The target is the fluoroacetyl-CoA-specific thioesterase-like domain-containing protein from a Chloroflexota bacterium.

Target sequence: MKPITAGQSGRFEHLVEASHSASNFGNAGVEVLATPVLCHWFETTAVIAIRDQLEAGEATVGTRLTIEHLKATPIGMRVTVEARVDAVDGRRVSLRIEARDEKETIARGTHERVVVQLDRFLDGVRAKRGLKPA

Starting antibody Fv: VH: EVQLVESGGGLVQPGGSLRLSCAASGFTFSYDVMNWVRQAPGKGLEWVGQIYVKEPSYTTHYAESVKGRFTISRDDSKNSLYLQMNSLKTEDTAVYYCARYSLKNAGMDYWGQGTTVTVSS VL: DIVMTQTPLSLSVTPGQPASISCKSSQSLEGVFGKNYLNWVLQKPGQSPQRLIYEATKRDSGVPDRFSGSGSGTDFTLKISRVEAEDVGVYYCMQSRGPYTFGQGTKLEIK

Folding the sequences together gives this model.
């Protein structure tokens, strides 16, 4: 992997659509941006922040995600998520992530990702079922 | 080195159609939000629209002046961005630029050379 | 849409003298981690636009340090400490909070 440095960041903007509503995640009638969707966006944005430093055959995998969902956002509003590298310890990358809708900060959290060799990682996963490496 | 090369400009009558292309190289095209920006002769820059990445769904947004007439698409397997322009008006006469929007530092960091569209009788 | 207003629209400067361009937005451009989603773009005569400043204050790679950006919220400024002949062109501010909009442009000329 190329060096990953503290302060590296990524950003992604989302339009909140009906499919992102909490009502689609087992919370009937709650027509606002769902927390699970924000979690997905947090992880995607963390990937954006560090993917340019990955070399051929490398990937990252998430190991921890925390989110504090502070404010509700209606369908039709835009949300910006930004992730910033906070620390690097070997292949372990720690990030802080925040989200803001058009009016206010709506969520904060932390995320940890580990840089892996994808083939070796997948071989280990296949081994759990007794499958041989490819 | 990042390169963006527009093509497909030309002369067209009001009410006509044109399709612009932008060929990208030197970066992972599928990672970046792409934009069209235009500049009428002797005028400033005007954002036309954008197209997001595949995940979750190549979402597009347009300036009000072109909404319903212009369609942005992309083909990530060909590293190509497109602008389909229908129902063209004389006020659509401009140089059209494609521009890469950097998700790392939130701005249009690379611009093409532009292709000229002239809409006149 | 966020309206971007630049002043002045035209500026004539003696070489070696400073120049200052103001940009105001109709809504705050402050975002996540206190970043301001404001860019400065230069279009030299006969050329495509090129970005100079991102996040209101950060110079893009290869941009001389005589260019500096400042401001926050709704009020932003681009300063050139000593104008040189190659600085001629039209300067635009652009908000990148989305959907993206540009100021009217400021034409910089040498006296």
């Amino acid at each position: 992997m190329k060096p990953i440095t503290a302060g590296q960041s990524g950003r992604f903007e989302h339009l909140v659509e009906a499919s992102h509503s909490a009502s689609n995640f087992g919370n009937a009638g709650v027509e606002v941006l769902a927390t699970p969707v924000l979690c997905h966006w947090f992880e995607t944005t963390a990937v954006i922040a560090i993917r340019d430093q990955l070399e051929a055959g490398e990937a990252t995998v998430g190991t921890r995600l925390t989110i504090e969902h502070l404010k509700a956002t209606p369908i039709g509003m835009r949300v910006t998520v930004e992730a910033r590298v906070d620390a690097v310890d070997g292949r372990r990358v720690s990030l802080r992530i925040e989200a803001r809708d058009e009016k206010e900060t709506i969520a904060r959290g932390t995320h940890e990702r580990v840089v892996v060799q994808l083939d070796r990682f997948l071989d280990g996963v296949r081994a759990k079922r007794g499958l041989k490496p490819a | 080195e990042v390169q963006l090369v527009e093509s497909g400009g030309g002369l067209v009558q009001p009410g006509g159609s044109l399709r612009l292309s932008c060929a990208a190289s030197g970066f992972t095209f599928s990672y970046d939000v792409m934009n069209w920006v235009r500049q009428a002769p002797g005028k400033g820059l005007e954002w036309v629209g954008q197209i997001y990445v595949k995940e979750p769904s190549y979402t597009t947004h347009y300036a009000e002046s072109v909404k319903g007439r212009f369609t942005i698409s992309r083909d990530d397997s060909k590293n190509s961005l497109y602008l389909q322009m229908n129902s063209l008006k004389t006020e659509d006469t401009a140089v059209y630029y494609c521009a890469r929007y950097s998700l790392k530092n939130a701005g249009m960091d690379y611009w093409g050379q532009g292709t000229t569209v002239t809409v006149s009788s | 849409d966020i309206v971007m207003t630049q002043t002045p629209l035209s500026l004539s400067v003696t070489p070696g003298q400073p120049a200052s361009i103001s940009c105001k937005s109709s809504q705050s451009l402050e975002g996540v981690f206190g970043k301001n989603y404001l860019n400065w773009v230069l279009q030299k005569p006969g050329q495509s636009p090129q970005r100079l400043i991102y996040e209101a204050t950060k110079r893009d790679s290869g941009v001389p340090d005589r260019f500096s950006g400042s401001g926050s919220g709704t009020d932003f400024t681009l300063k050139i400490s000593r104008v040189e002949a190659e600085d001629v062109g039209v300067y635009y501010c652009m908000q990148s909070r989305g959907p993206y909009t540009f100021g009217q442009g400021t034409k910089l000329e040498i006296k």

All structures here are computed, and each outcome is a prediction from the modelled interface rather than a measurement.

The first mutant, Y to W at position H:52, leaves predicted binding about the same. (H: and L: mark the binder's heavy and light chains, each numbered sequentially; target residues have no prefix.) Both rings lie against F12 and E13, but tryptophan gives up the tyrosine's hydrogen bond to E13. Elsewhere H:T59 gains a hydrogen bond to H14 and H:L103 loses touch with F12. It looks like an even trade, and the starting Fv remains the working design.

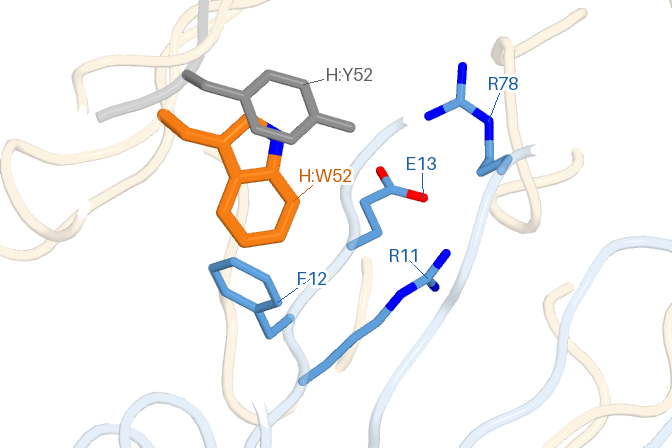
Y to W at H:52 beside R11, F12, E13 and R78, with the old side chain gray, the new one orange and target residues blue. Dashes in these pictures mark polar contacts in a single prediction; the discussion ignores those that don't recur across predictions.

Pairing V to K at L:32 with K to H at L:35 is predicted to impair binding. L:V32 rests against E82 and E98, while L:K35 forms a salt bridge with E82 and a hydrogen bond to S9. The mutant cannot be placed reliably on the target, so its contacts are unknown, but a shorter, mostly neutral histidine would probably struggle to replace that salt bridge.

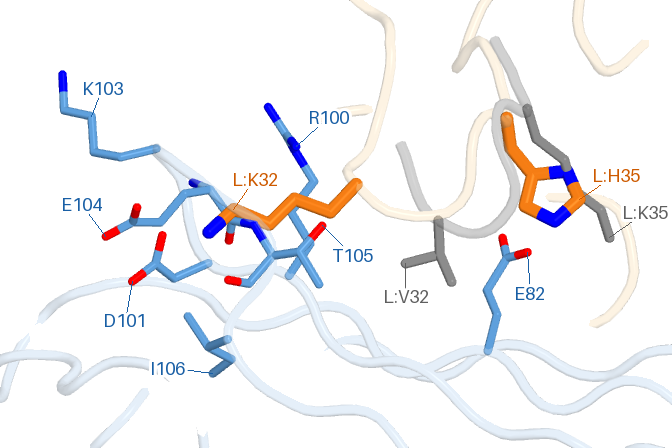
V to K at L:32 and K to H at L:35, overlaid on the working design's pose near E82, R100 and D101.

The next mutant combines Q to N at H:50, F to L at L:33, K to N at L:35 and S to N at L:96, and the calculation disfavors it. In the working design, H:Q50 makes no consistent contact, L:S96 bonds to R11 through its backbone, and L:F33 covers a patch of sheet formed by E82, R84, R96, I97 and E98. No dependable pose emerges. Losing that ring and the lysine's charge are plausible costs, though they cannot be separated.

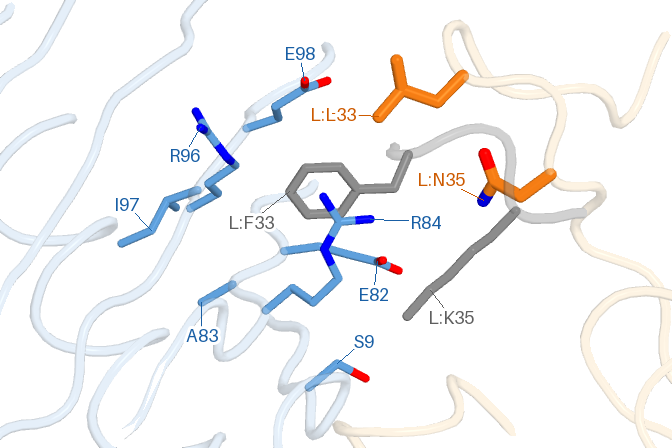
F to L at L:33 and K to N at L:35, overlaid on the working design's pose near S9, E82, R84 and E98.

Predicted binding is impaired by L to F at H:103, A to Q at H:106, V to S at L:32 and Y to T at L:37. H:L103 sits against F12 and I48, and H:A106 against R11, where larger side chains may not fit. The light-chain edits shrink residues that touch E82, including the tyrosine that hydrogen-bonds to it. Again the mutant's placement is too uncertain to show which change matters.

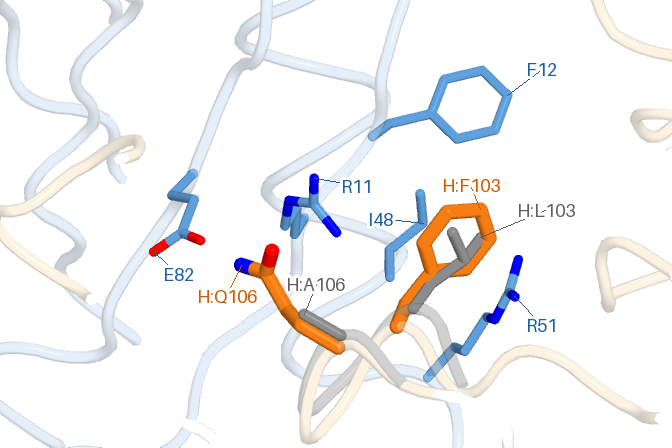
L to F at H:103 and A to Q at H:106, overlaid on the working design's pose near R11, F12 and I48.

A single edit in CDR-H2, P to A at H:56, is predicted to improve binding. The proline has no steady partner, whereas alanine settles against F12, and neighboring H:E55 now reaches T44 on the target's helix. Removing the proline's backbone constraint probably lets the loop fit more closely. This mutant becomes the working design.

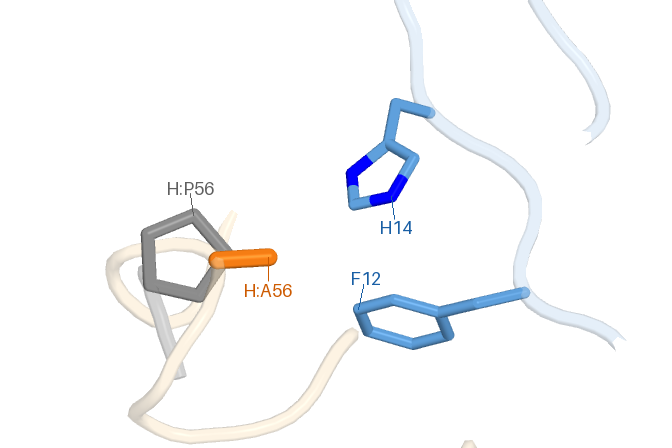
P to A at H:56, with F12 and H14.

Y to W at H:52 together with K to Q at H:104 is strongly favored by the calculation. The lysine's salt bridge with D52 gives way to a glutamine that lies against D52 and hydrogen-bonds to Q53 and to the backbone of I48 and A49. An amide both donates and accepts hydrogen bonds, which suits this stretch of helix. H:W52 trades the tyrosine's bonds to R78 and the E13 backbone for packing across F12 and E13. Nearby, H:E55 gains a salt bridge to R51 and H:S57 a hydrogen bond to H14. Since tryptophan alone made little difference earlier, glutamine is the likelier contributor, but it is not tested by itself. Both edits are carried forward.

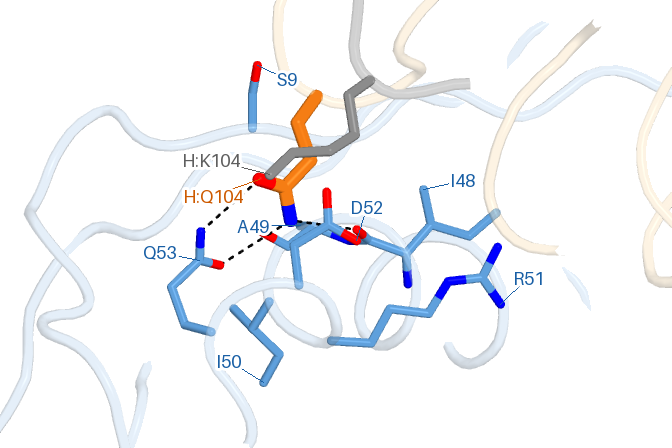
K to Q at H:104, with I48, A49, D52 and Q53.

Combining Q to K at H:104 with R to G at L:97, G to Y at L:98 and P to D at L:99 is predicted to impair binding severely. The rewritten CDR-L3 loses a backbone bond to R11 but finds new partners: L:Y98 touches R78 and E102, and L:D99 pairs with R78. H:K104 recovers the D52 salt bridge at the expense of glutamine's bonds to the helix. That fits a preference for the amide, although the light-chain edits may share the cost.

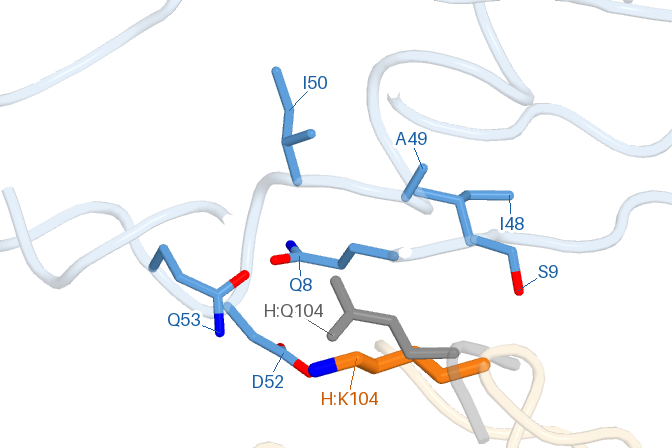
Q to K at H:104, with S9, I48, A49, D52 and Q53.

A mutant with S to E at H:30, Y to N at H:31, F to W at L:33 and Y to I at L:37 is strongly disfavored by the calculation. L:W33 keeps the phenylalanine's patch and adds a hydrogen bond to E98, but L:I37 loses the bond to E82 and only grazes R11. Neither new CDR-H1 residue holds R51, which H:Y31 had engaged. The pose shifts, and heavy-chain contacts with T44, H14 and I48 also go, suggesting a disturbance well beyond the edited sites.

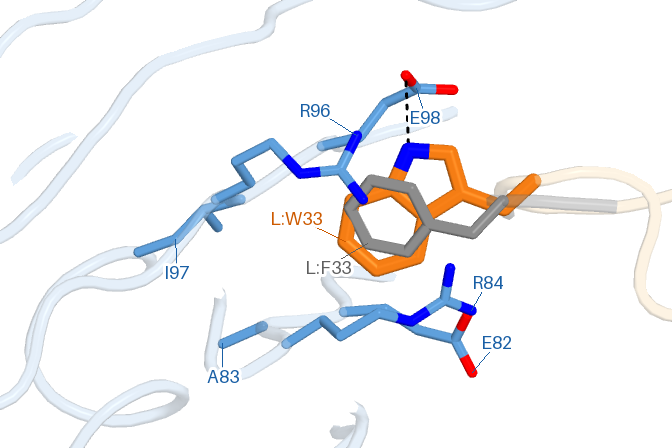
F to W at L:33, with E82, R84, R96 and E98.

On its own, V to F at L:32 is predicted to impair binding. The ring keeps valine's contacts with E82, E98 and R100 and extends to T80 and A99. Across the interface, however, H:E55 lets go of T44 and R51, and H:S57 of H14, while H:V53 and H:L103 return to F12. The extra local packing apparently does not pay for those CDR-H2 losses.

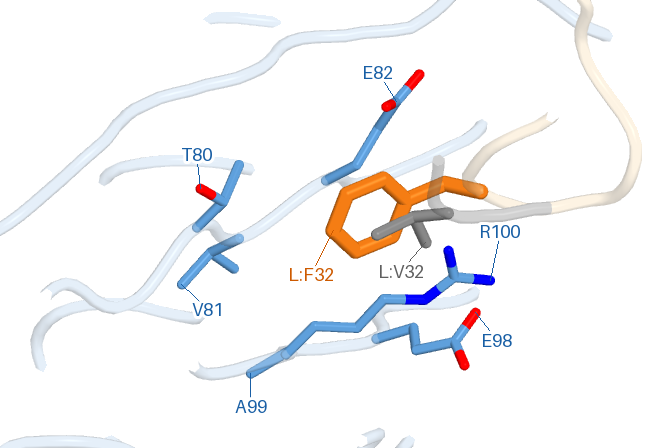
V to F at L:32, with T80, E82, E98, A99 and R100.

With F to L at L:33, Y to L at L:37, S to D at L:96 and R to S at L:97, predicted binding is essentially unchanged. L:L33 covers most of the old patch and adds a backbone bond to R84, and L:D96 retains the backbone bond to R11. L:S97 loses its own bond to R11 but removes a positive charge near R100. The tyrosine's bond to E82 and the H:E55 salt bridge disappear, while H:N105 gains bonds to S9. Gains and losses seem to cancel, and the working design stays as it is.

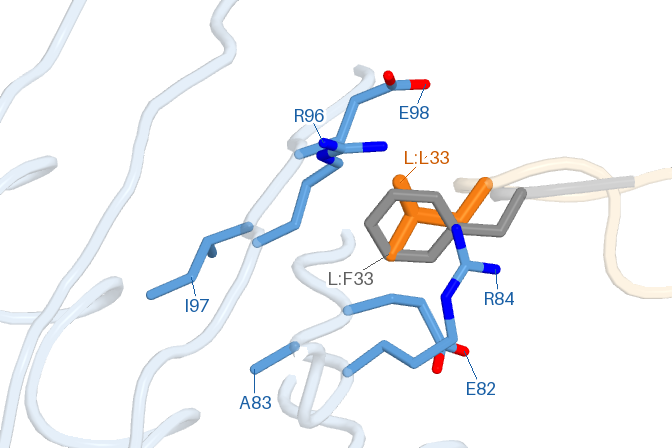
F to L at L:33, with E82, A83, R84, R96 and E98.

Y to W at H:31, W to Y at H:52, F to E at L:33 and Y to R at L:37 together bring a large predicted impairment. There is no trustworthy pose to inspect. Judging from the old contacts, glutamate at L:33 would face E82 and E98, and arginine at L:37 would lie near R11. Charge repulsion and lost aromatic packing are reasonable suspects, though the heavy-chain swaps beside R51 and F12 may also count.

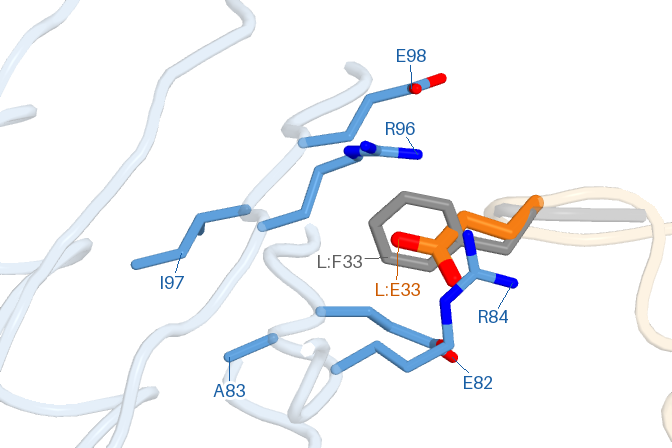
F to E at L:33, overlaid on the working design's pose near E82, R84, R96 and E98.

The pair Y to H at H:31 and Y to I at L:37 is disfavored by the calculation. Histidine preserves the contacts with R51 and adds hydrogen bonds to R51 and D52. Isoleucine, short and without a hydroxyl, loses E82 and hardly reaches R11, and the backbone bond from L:R97 to R11 goes too. The contacts point to the light-chain edit as the likelier cost.

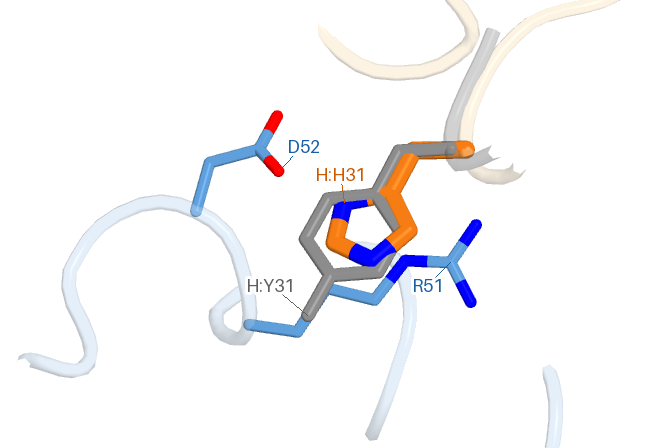
Y to H at H:31, with R51 and D52.

Y to H at H:31 and Y to I at L:37, now joined by V to F at L:32 and G to R at L:98, are predicted to improve binding. Where glycine had no steady contact, L:R98 forms a salt bridge with E13, despite lying near R78. Framework residue H:H61 also bonds to E13 and leans on R78. H:H31 bonds to D52, and L:F32 spans T80 to E82 and E98 to R100, this time with the CDR-H2 contacts intact. L:I37 still only brushes R11, and H:Y101, L:S96 and L:R97 lose their bonds to it.

Three of these edits were disfavored in smaller mutants, so context seems to matter. The new salt bridge may outweigh their costs, or the smaller residue at L:37 may leave room for the ring at L:32; no mutant separates these explanations. All four enter the working design.

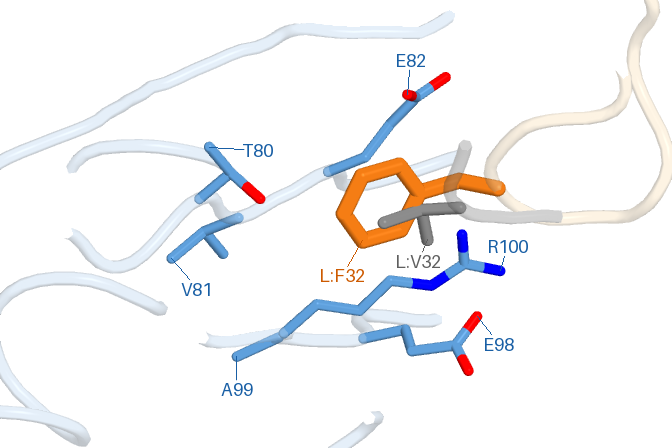
V to F at L:32, with T80, V81, E82, E98, A99 and R100.

Reverting H to Y at H:31 is predicted to impair binding. Tyrosine still lies against R51 and regains a backbone bond to it, but the hydrogen bond to D52 is gone, and H:E55 loses both T44 and its R51 salt bridge. This isolates a predicted benefit of histidine in this background, perhaps because the smaller polar ring engages D52 while leaving R51 accessible to H:E55. Histidine stays.

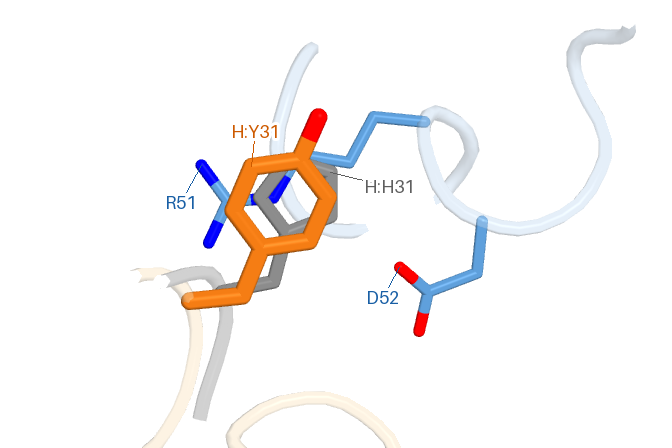
H to Y at H:31, with R51 and D52.

E to Y at H:55, F to Y at L:32, F to W at L:33 and K to L at L:35 make a mutant that the calculation heavily disfavors. It removes the charges that pair with R51 and E82 and enlarges both rings lying on the target's sheet. Lost salt bridges and crowding could each contribute, but the model settles on no reliable arrangement, so the contacts cannot decide.

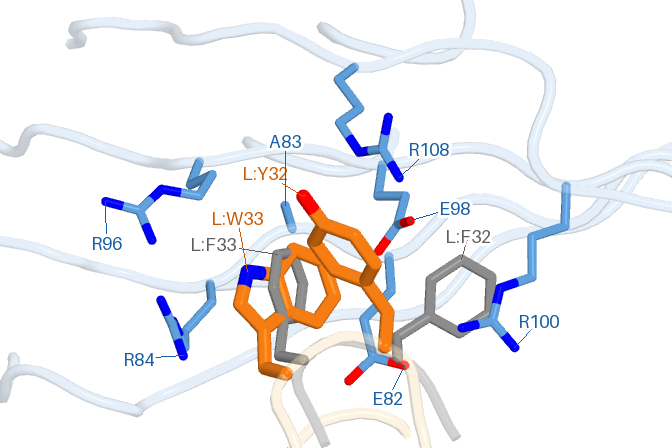
F to W at L:33 and F to Y at L:32, overlaid on the working design's pose near E82, R84, E98 and R100.

The best design is therefore the working design carrying Y to H at H:31, Y to W at H:52, P to A at H:56, K to Q at H:104, V to F at L:32, Y to I at L:37 and G to R at L:98. Its interface is modelled with confidence, and it is predicted to bind far better than the starting Fv.

Its sequence: VH: EVQLVESGGGLVQPGGSLRLSCAASGFTFSHDVMNWVRQAPGKGLEWVGQIWVKEASYTTHYAESVKGRFTISRDDSKNSLYLQMNSLKTEDTAVYYCARYSLQNAGMDYWGQGTTVTVSS VL: DIVMTQTPLSLSVTPGQPASISCKSSQSLEGFFGKNILNWVLQKPGQSPQRLIYEATKRDSGVPDRFSGSGSGTDFTLKISRVEAEDVGVYYCMQSRRPYTFGQGTKLEIK

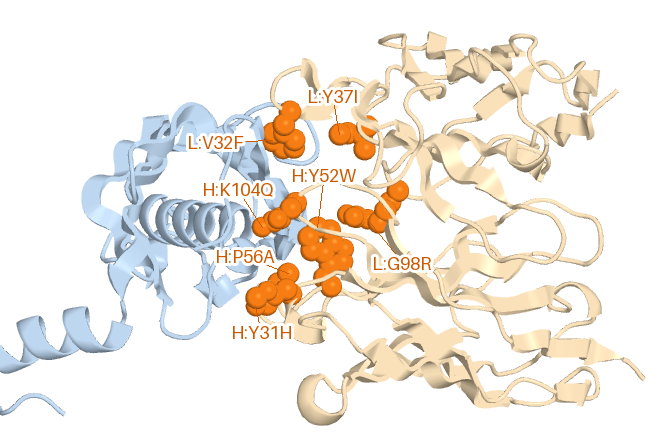
The whole final complex, with the target pale blue, the binder pale orange and side chains that differ from the start as orange spheres.

Against this target, the predictions favor a binder that holds both the helix from T44 to Q53 and the adjoining strands. On the helix they favor polar side chains: glutamine at H:104 for Q53 and the I48 and A49 backbone, histidine at H:31 for D52, and glutamate at H:55 for R51. Along R11 to H14, they favor alanine over proline at H:56, with an aromatic ring at H:52 and H:L103 pairing backbone to backbone with R11. On the sheet around E82 and E98, the favored arrangement is hydrophobic packing from L:32 and L:33, with lysine at L:35 meeting E82. Phenylalanine at L:32 and isoleucine at L:37 are favored only in combination with H:H31 and an arginine at L:98 that reaches E13.

The calculations argue against replacing L:K35 or putting a charge at L:32 or L:33, although that evidence comes entirely from mutants with several edits. They also caution against gaining local contacts at the expense of the hold CDR-H2 has on T44, R51 and H14.